The site on this DUF4326 domain-containing protein poses a problem of mixed chemistry. It is built mostly of loops, where flexible, positively charged arginines and lysines lie among prolines and aromatic rings. A binder must cover the nonpolar surfaces while compensating any charged or polar group that it takes away from water.

Target sequence: MQTLRSDTDTLHTSDDGRYTIRVVKRQRTKPLPDGARYVGRPTALGSRFKLKDASDEARAATISTFAEDFADEGAWEPKRAERVAELLAELRETGELTLACWCAPKACHADVISEYLLTRA

The starting minibinder, 72 residues long: NFEKKLKKFLKSKYGRQLLAEFYEGYKDEFPQFSKEEFARILLEAYLEIPGPDGQKVMDRAEEKLKEKAASQ

Computed backbone of the complex, before any changes:
């Protein structure tokens, strides 16, 4: 997976270039862009691990904890498994996916989800 | 006036999307609350939290929801 962070978005691309996932910032005062899929709390793909502070260290630790939790697919609740399958199907069918979270383009749990999906597309 | 703000919030595409996510995320855990009660709690949190951080709004709404459930 190749990752490019801009001022507004993070773009993840599969190694063969066939699949892309864009992570966009959800704006507090605007509707989601058409086609964007919100992956924050309280959705099934939301991280239950909350940032303790605004530091880079806290962000990295929180993302690492989510990655460990997300890697254990046998522990996923049915709603999470269903949502992952839906997103993977969309990615396979269209070649692209847009995810939304509050913290993009800063690193976040949506990057972990993106890697999972691109590895399996 | 809170009621006026609630009507405006629920008429907006943004407000409906946010309520749908909050309601769908918690309705099974808190079946005792109506969708209108979820909407009121969400708007209270929205008005309490300044700044651009929507995750803080959602986290505050969760706190208020749990507090309301514990008081019954």
């Amino acid at each position: 997976m190749q990752t490019l962070r801009s001022d507004t978005d993070t773009l993840h691309t599969s190694d063969d270039g066939r699949y892309t996932i864009r992570v966009v910032k959800r704006q507090r005062t605007k509707p989601l862009p058409d086609g964007a899929r919100y992956v924050g709390r309280p959705t099934a793909l939301g991280s239950r691990f909350k940032l303790k502070d605004a530091s880079d260290e806290a962000r990295a630790a929180t993302i690492s904890t989510f990655a460990e939790d997300f890697a254990d697919e046998g522990a996923w609740e049915p709603k999470r498994a269903e949502r992952v399958a839906e997103l993977l199907a969309e990615l396979r069918e269209t070649g692209e996916l847009t995810l939304a979270c509050w913290c993009a383009p800063k690193a976040c749990h949506a990057d972990v989800i993106s890697e999972y999906l691109l590895t399996r597309a | 006036n809170f009621e006026k703000k609630l009507k405006k919030f629920l008429k907006s595409k943004y407000g409906r999307q946010l309520l749908a996510e909050f309601y769908e995320g918690y309705k099974d855990e808190f079946p005792q609350f109506s969708k209108e009660e979820f909407a009121r709690i969400l708007l209270e949190a929205y008005l309490e939290i300044p700044g651009p951080d929507g995750q803080k709004v959602m986290d505050r709404a969760e706190e208020k929801l749990k507090e309301k459930a514990a008081s019954q």

All structures here are modeled, and every effect on binding is a prediction drawn from them rather than a measurement. Each replacement is made in the binder, always on the best version so far, called the working design.

## Design 1: L18R

Binder Leu18, in helix 2, rests against target Trp102. In the L18R variant, the predicted bond with the target is far weaker than in the working design. Arg18 finds no steady partner and the binder sits differently, suggesting that a charge is poorly suited to this nonpolar contact.

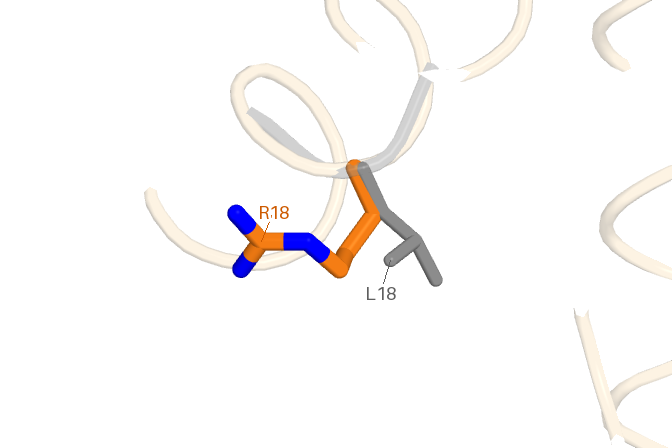
L18R, with the old binder laid onto the new pose, the old side chain gray and the new orange; target residues, blue in other close-ups, are too distant to draw. Here and below, any dashes link polar atoms that lie close in one sampled model; some don't hold up in repeat predictions, and the text doesn't count them.

## Design 2: I49N

Binder Ile49, in a loop, hydrogen-bonds to target Arg28 through its backbone. In terms of predicted binding, I49N leaves the binder about on par with the working design, and it is not kept. Asn49 makes the same backbone bond, which may explain the tolerance, although binder Val57 loses its contact with target Arg28.

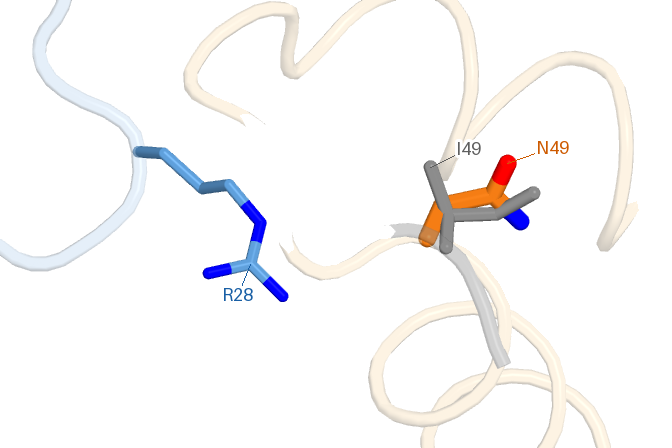
I49N beside target Arg28.

## Design 3: V57I

Binder Val57, in helix 4, lies against target Arg28. V57I is predicted to weaken binding. The larger isoleucine touches the same residue, so the contacts do not explain the loss.

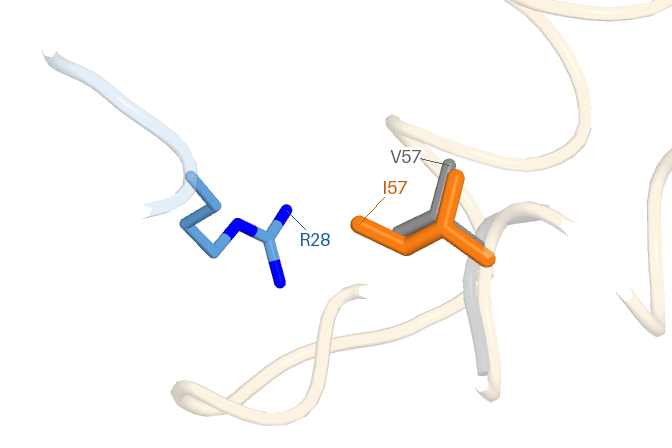
V57I with target Arg28.

## Design 4: K13M and Y46K

Binder Lys13, in helix 2, touches target Pro31 and forms a salt bridge with target Asp34. Binder Tyr46, in helix 3, meets target Arg28 through packing and a backbone hydrogen bond. There is reason to expect that K13M with Y46K makes binding weaker.

Met13 keeps the proline contact but loses the salt bridge, while Lys46 keeps the backbone bond but brings a positive charge near the arginine. Either electrostatic change could be responsible.

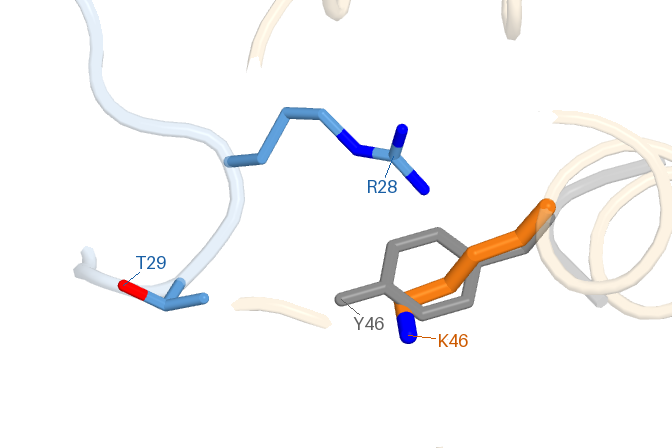
Y46K near target Arg28 and Thr29.

## Design 5: I49Q

Binder Ile49 holds target Arg28 by a backbone hydrogen bond. In the I49Q variant, modeled binding is far weaker than in the working design. The binder shifts, and Gln49 has no lasting target contact. Since asparagine is tolerated, polarity alone is an unlikely cause; the longer side chain may suit this loop poorly.

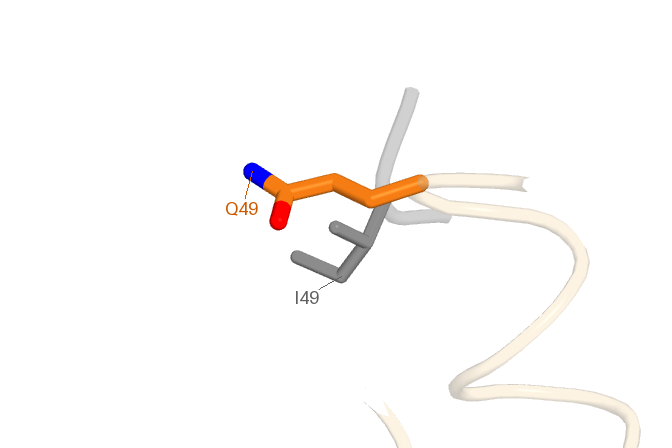
I49Q, with the old binder laid onto the new pose and no target residue near enough to draw.

## Design 6: E21R and Q55M

Binder Glu21, in helix 2, forms a salt bridge with target Arg26 and touches target Tyr38. Binder Gln55, in helix 4, lies against target Trp102. For binding, E21R with Q55M is expected to make the binder far inferior to the working design. No reliable complex emerges. Reversing the charge opposite an arginine is a plausible cause, though the two replacements are not separated.

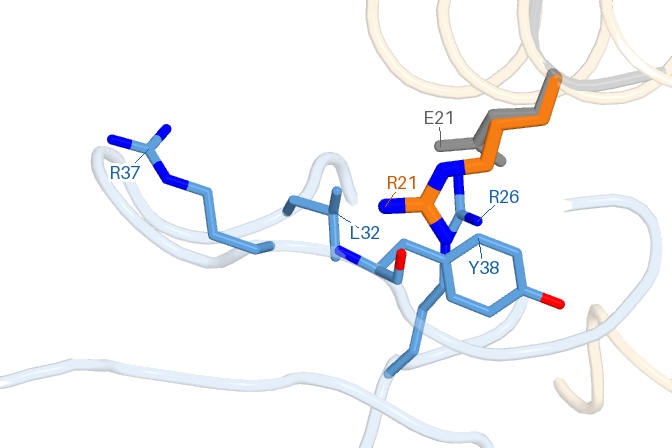
E21R laid onto the earlier pose, with target Arg26, Leu32, Arg37 and Tyr38.

## Design 7: Q17V

Binder Gln17, in helix 2, touches target Pro31 and hydrogen-bonds to the backbone of target Leu32. Q17V is predicted to weaken binding greatly. Val17 only grazes target Arg26; binder Lys13 and Tyr14 both lose target Pro31, and the tyrosine also loses target Lys30. The glutamine's hydrogen bond, which a valine side chain cannot make, probably holds this target loop against the helix.

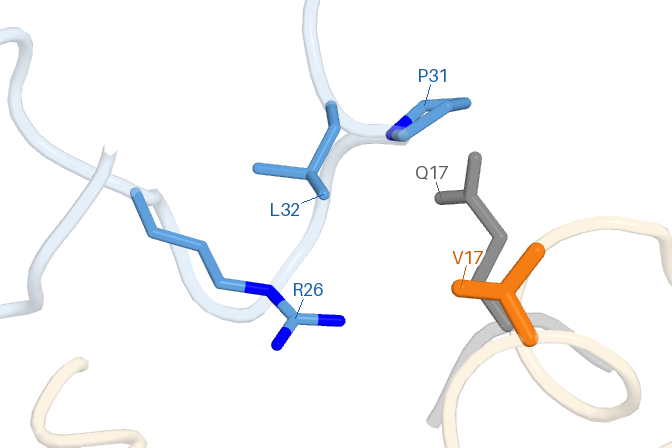
Q17V with target Arg26, Pro31 and Leu32.

## Design 8: E21A

Binder Glu21 pairs with target Arg26 and leans on target Tyr38. There is reason to expect that E21A makes binding much weaker. The binder can no longer be placed with confidence. Simply shortening the side chain is enough, which suggests that the glutamate's own contacts matter.

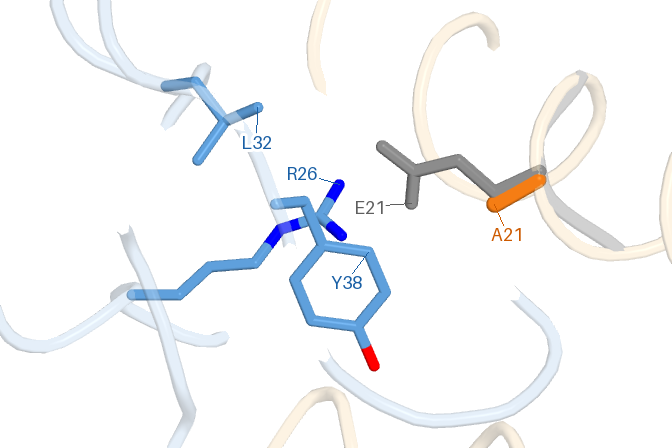
E21A laid onto the earlier pose, with target Arg26, Leu32 and Tyr38.

## Design 9: D59E

Binder Asp59, in helix 4, forms a salt bridge with target Arg41 and touches target Lys50. In the D59E variant, the computed bond with the target is weaker than in the working design. Glu59 keeps only the lysine contact, and binder Glu62 takes over the arginine. The charge is unchanged, so side-chain length probably matters.

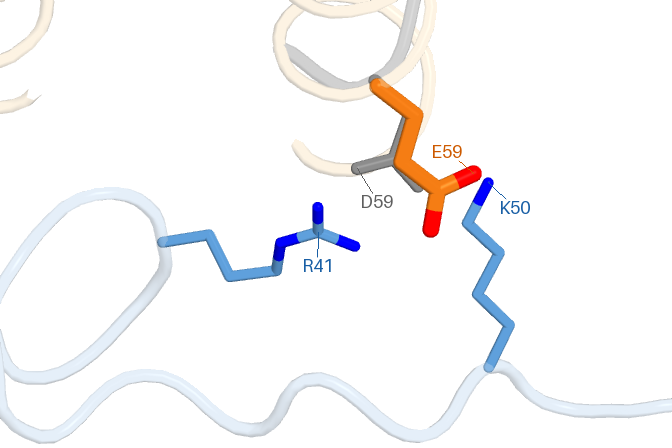
D59E with target Arg41 and Lys50.

## Design 10: L18M

Binder Leu18 sits against target Trp102. In terms of predicted binding, L18M makes the binder superior to the working design, and it is carried forward.

Met18 keeps the tryptophan contact. Nearby, binder Gln17 gains packing against target Leu32, while binder Tyr14 loses target Pro31. Methionine is uncharged, unlike arginine, and more flexible than leucine, so it may adapt better to the ring.

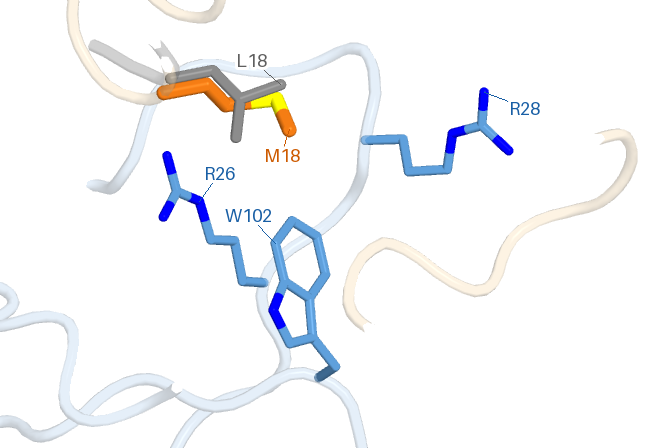
L18M with target Arg26, Arg28 and Trp102.

## Design 11: M18R and E62H

Binder Met18 touches target Trp102, and binder Glu62, in helix 4, forms a salt bridge with target Lys50. M18R with E62H is predicted to weaken binding sharply. The model finds no dependable arrangement. This agrees with the earlier arginine at position 18, though losing the acid may also contribute.

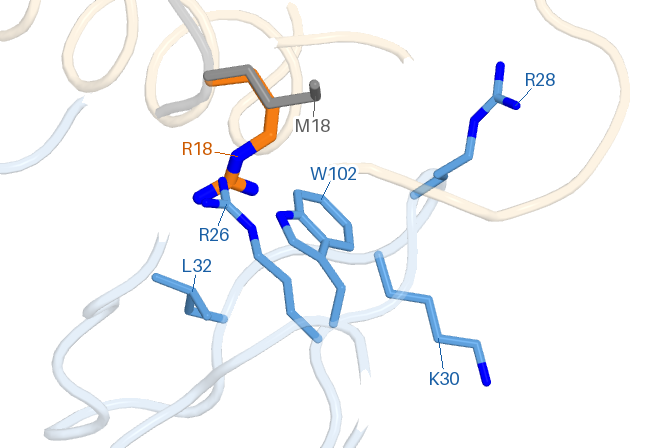
M18R laid onto the earlier pose, with target Arg26, Arg28, Lys30, Leu32 and Trp102.

## Design 12: F22H

Binder Phe22, in helix 2, only brushes target Pro42. There is reason to expect that F22H makes binding weaker. His22 touches the proline just as lightly, but binder Gln17 and Gln55 lose their packing against target Leu32 and Arg41, respectively. The nonpolar phenyl ring may support the interface indirectly.

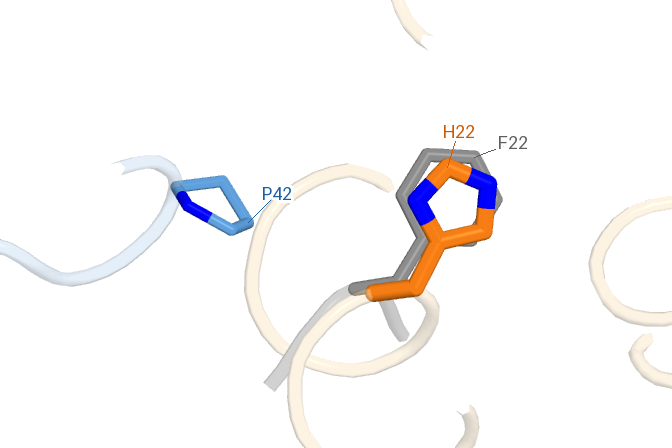
F22H beside target Pro42.

## Design 13: Q17W and P52T

Binder Gln17 lies against target Pro31 and Leu32, hydrogen-bonding to the latter's backbone, while binder Pro52, in a loop, grazes target Arg28. With Q17W and P52T, predicted binding is far weaker than in the working design. The binder's placement becomes uncertain. As with valine, losing the amide may be costly, but removing the proline could also loosen the binder's loop.

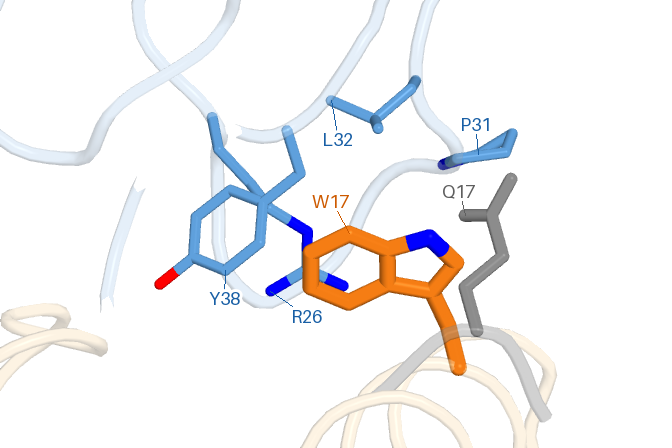
Q17W with target Arg26, Pro31, Leu32 and Tyr38.

## Design 14: E21R and F22N

Binder Glu21 engages target Arg26 and Tyr38, and binder Phe22 skims target Pro42. E21R with F22N is expected to leave the binder far inferior to the working design in binding. No convincing complex forms in the model. Both positions are sensitive to single replacements, so both may contribute.

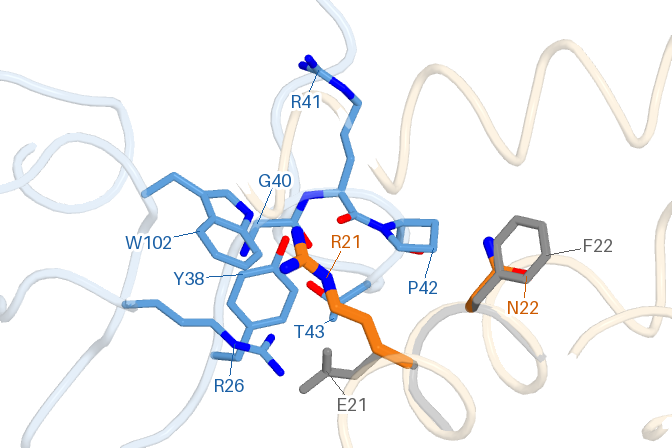
E21R and F22N laid onto the earlier pose, with target residues including Arg26, Tyr38, Pro42 and Trp102.

## Design 15: K13F and G54L

Binder Lys13 contacts target Pro31 and Asp34, while binder Gly54, in helix 4, lightly meets target Arg28 and Trp102. K13F with G54L is predicted to weaken binding severely. The binder has no reliable position. A lost salt bridge, crowding where glycine leaves room, or both could account for this.

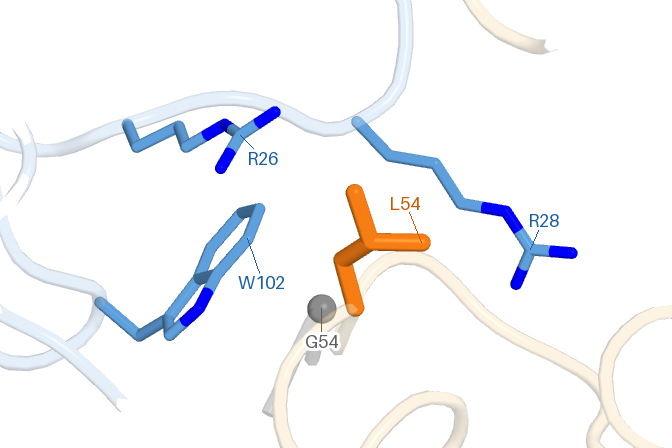
G54L with target Arg26, Arg28 and Trp102.

## Design 16: G54P and Q55D

Binder Gly54 just reaches target Arg28 and Trp102, and binder Gln55 rests on target Arg41 and Trp102. There is reason to expect that G54P with Q55D makes binding far weaker.

Pro54 settles against the tryptophan, but Asp55 makes only glancing contacts. Target Arg28 also loses a hydrogen bond from binder Tyr46 and packing from binder Val57. Proline may distort the helix, or aspartate may be too short.

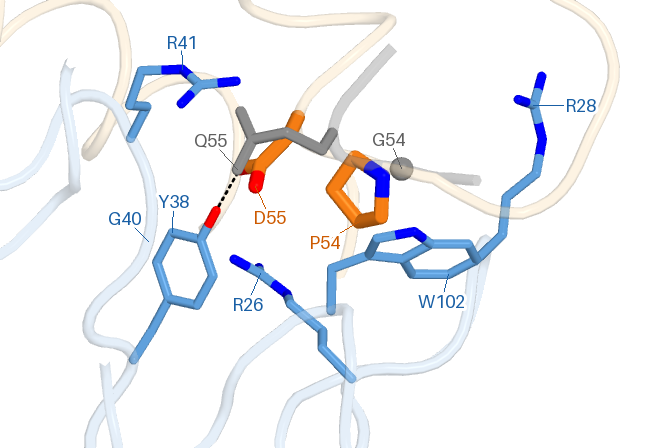
G54P and Q55D with target residues including Arg28, Tyr38, Arg41 and Trp102.

## Design 17: D59V

Binder Asp59 pairs with target Arg41 and touches target Lys50. In the D59V variant, modeled binding is weaker than in the working design.

Val59 lies against the arginine without balancing its charge. Binder Glu62 and Glu63 gain salt bridges to target Arg41 and Lys50, respectively, but binder Lys13 loses its bridge and binder Gln55 its arginine contact. As with D59E, neighboring acids apparently cannot make up for the aspartate.

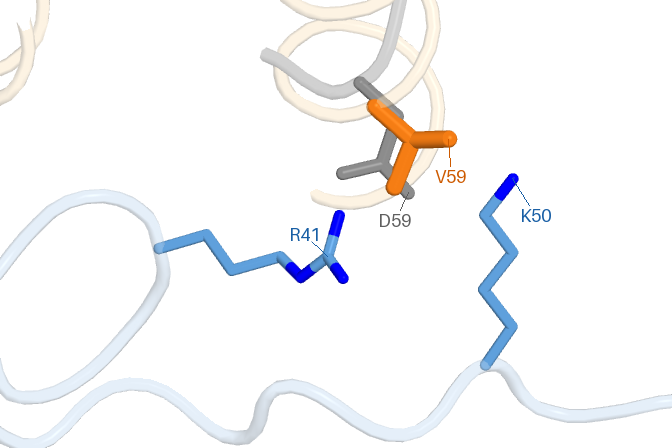
D59V with target Arg41 and Lys50.

## Design 18: Y46N and M58F

Binder Tyr46 packs against and hydrogen-bonds with target Arg28, while binder Met58, in helix 4, touches target Pro42. In terms of predicted binding, Y46N with M58F makes the binder superior to the working design, and both are carried forward.

Asn46 hydrogen-bonds to the arginine through both backbone and side chain. Phe58 spans target Tyr38, Pro42 and Trp102, and binder Gln55 gains a hydrogen bond to that tyrosine. Broader aromatic packing and a neutral partner for the arginine are both plausible benefits, and neither is tested alone.

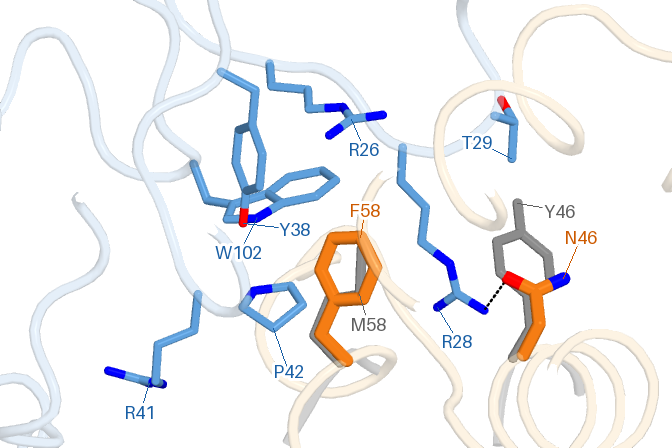
Y46N and M58F with target residues including Arg28, Tyr38, Pro42 and Trp102.

## Design 19: Y14T

Binder Tyr14, in helix 2, lies along target Arg28, Thr29 and Lys30. Y14T is predicted to leave binding about unchanged, and it is not kept. Thr14 retains only the lysine contact, and binder Met18 loses target Trp102. The contacts do not explain why these losses are tolerated.

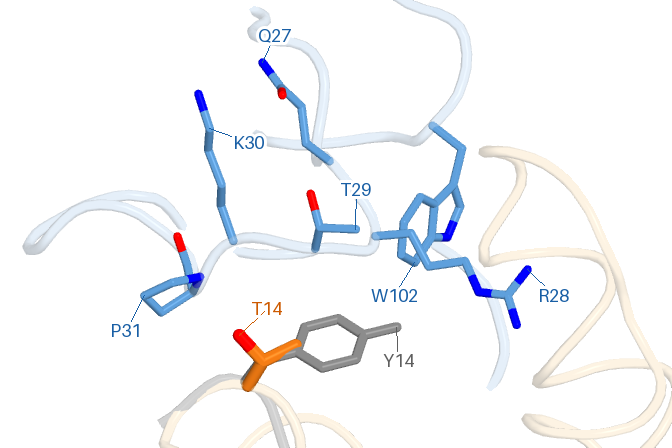
Y14T with target residues including Arg28, Thr29, Lys30 and Trp102.

## What the target asks of a binder

The best design carries L18M, Y46N and M58F. It is predicted to bind far better than the starting binder, and its interface is modeled with confidence.

Final sequence: NFEKKLKKFLKSKYGRQMLAEFYEGYKDEFPQFSKEEFARILLEANLEIPGPDGQKVFDRAEEKLKEKAASQ

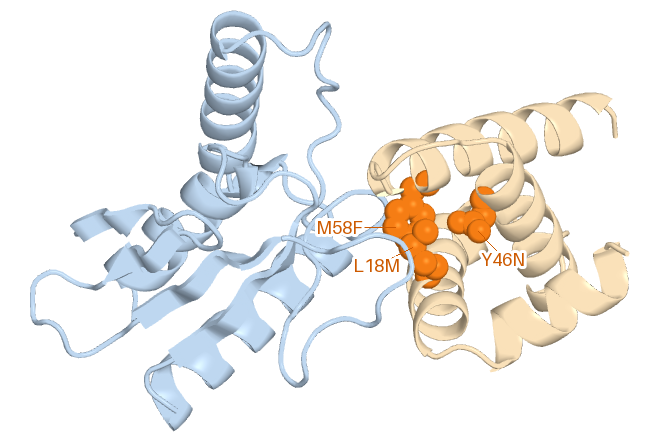
The final complex, with the target pale blue, the binder pale orange and the side chains that differ from the start as orange spheres.

The predictions favor well-placed acids opposite the target's positive charges: binder Glu21 against target Arg26, and the short binder Asp59 against target Arg41. Salt bridges from binder Glu62, Asp28 and Lys13 reach target Lys50, Lys79 and Asp34, respectively, though none is tested alone.

Around target Tyr38, Pro42 and Trp102, the favored binder offers uncharged side chains: Met18, Gln55 and Phe58. Binder Gln17 supplies an amide for the backbone of target Leu32. Target Arg28 is held by binder Asn46, Val57 and the backbone at binder positions 49 and 51.

In the binder, the predictions disfavor arginine at position 18, replacing Gln17, Glu21 or Asp59, and even the modest changes V57I and F22H. Position 49 accepts asparagine but not glutamine, and position 14 accepts threonine. Paired replacements also suggest, less firmly, avoiding a positive charge at position 46 and keeping glycine at position 54.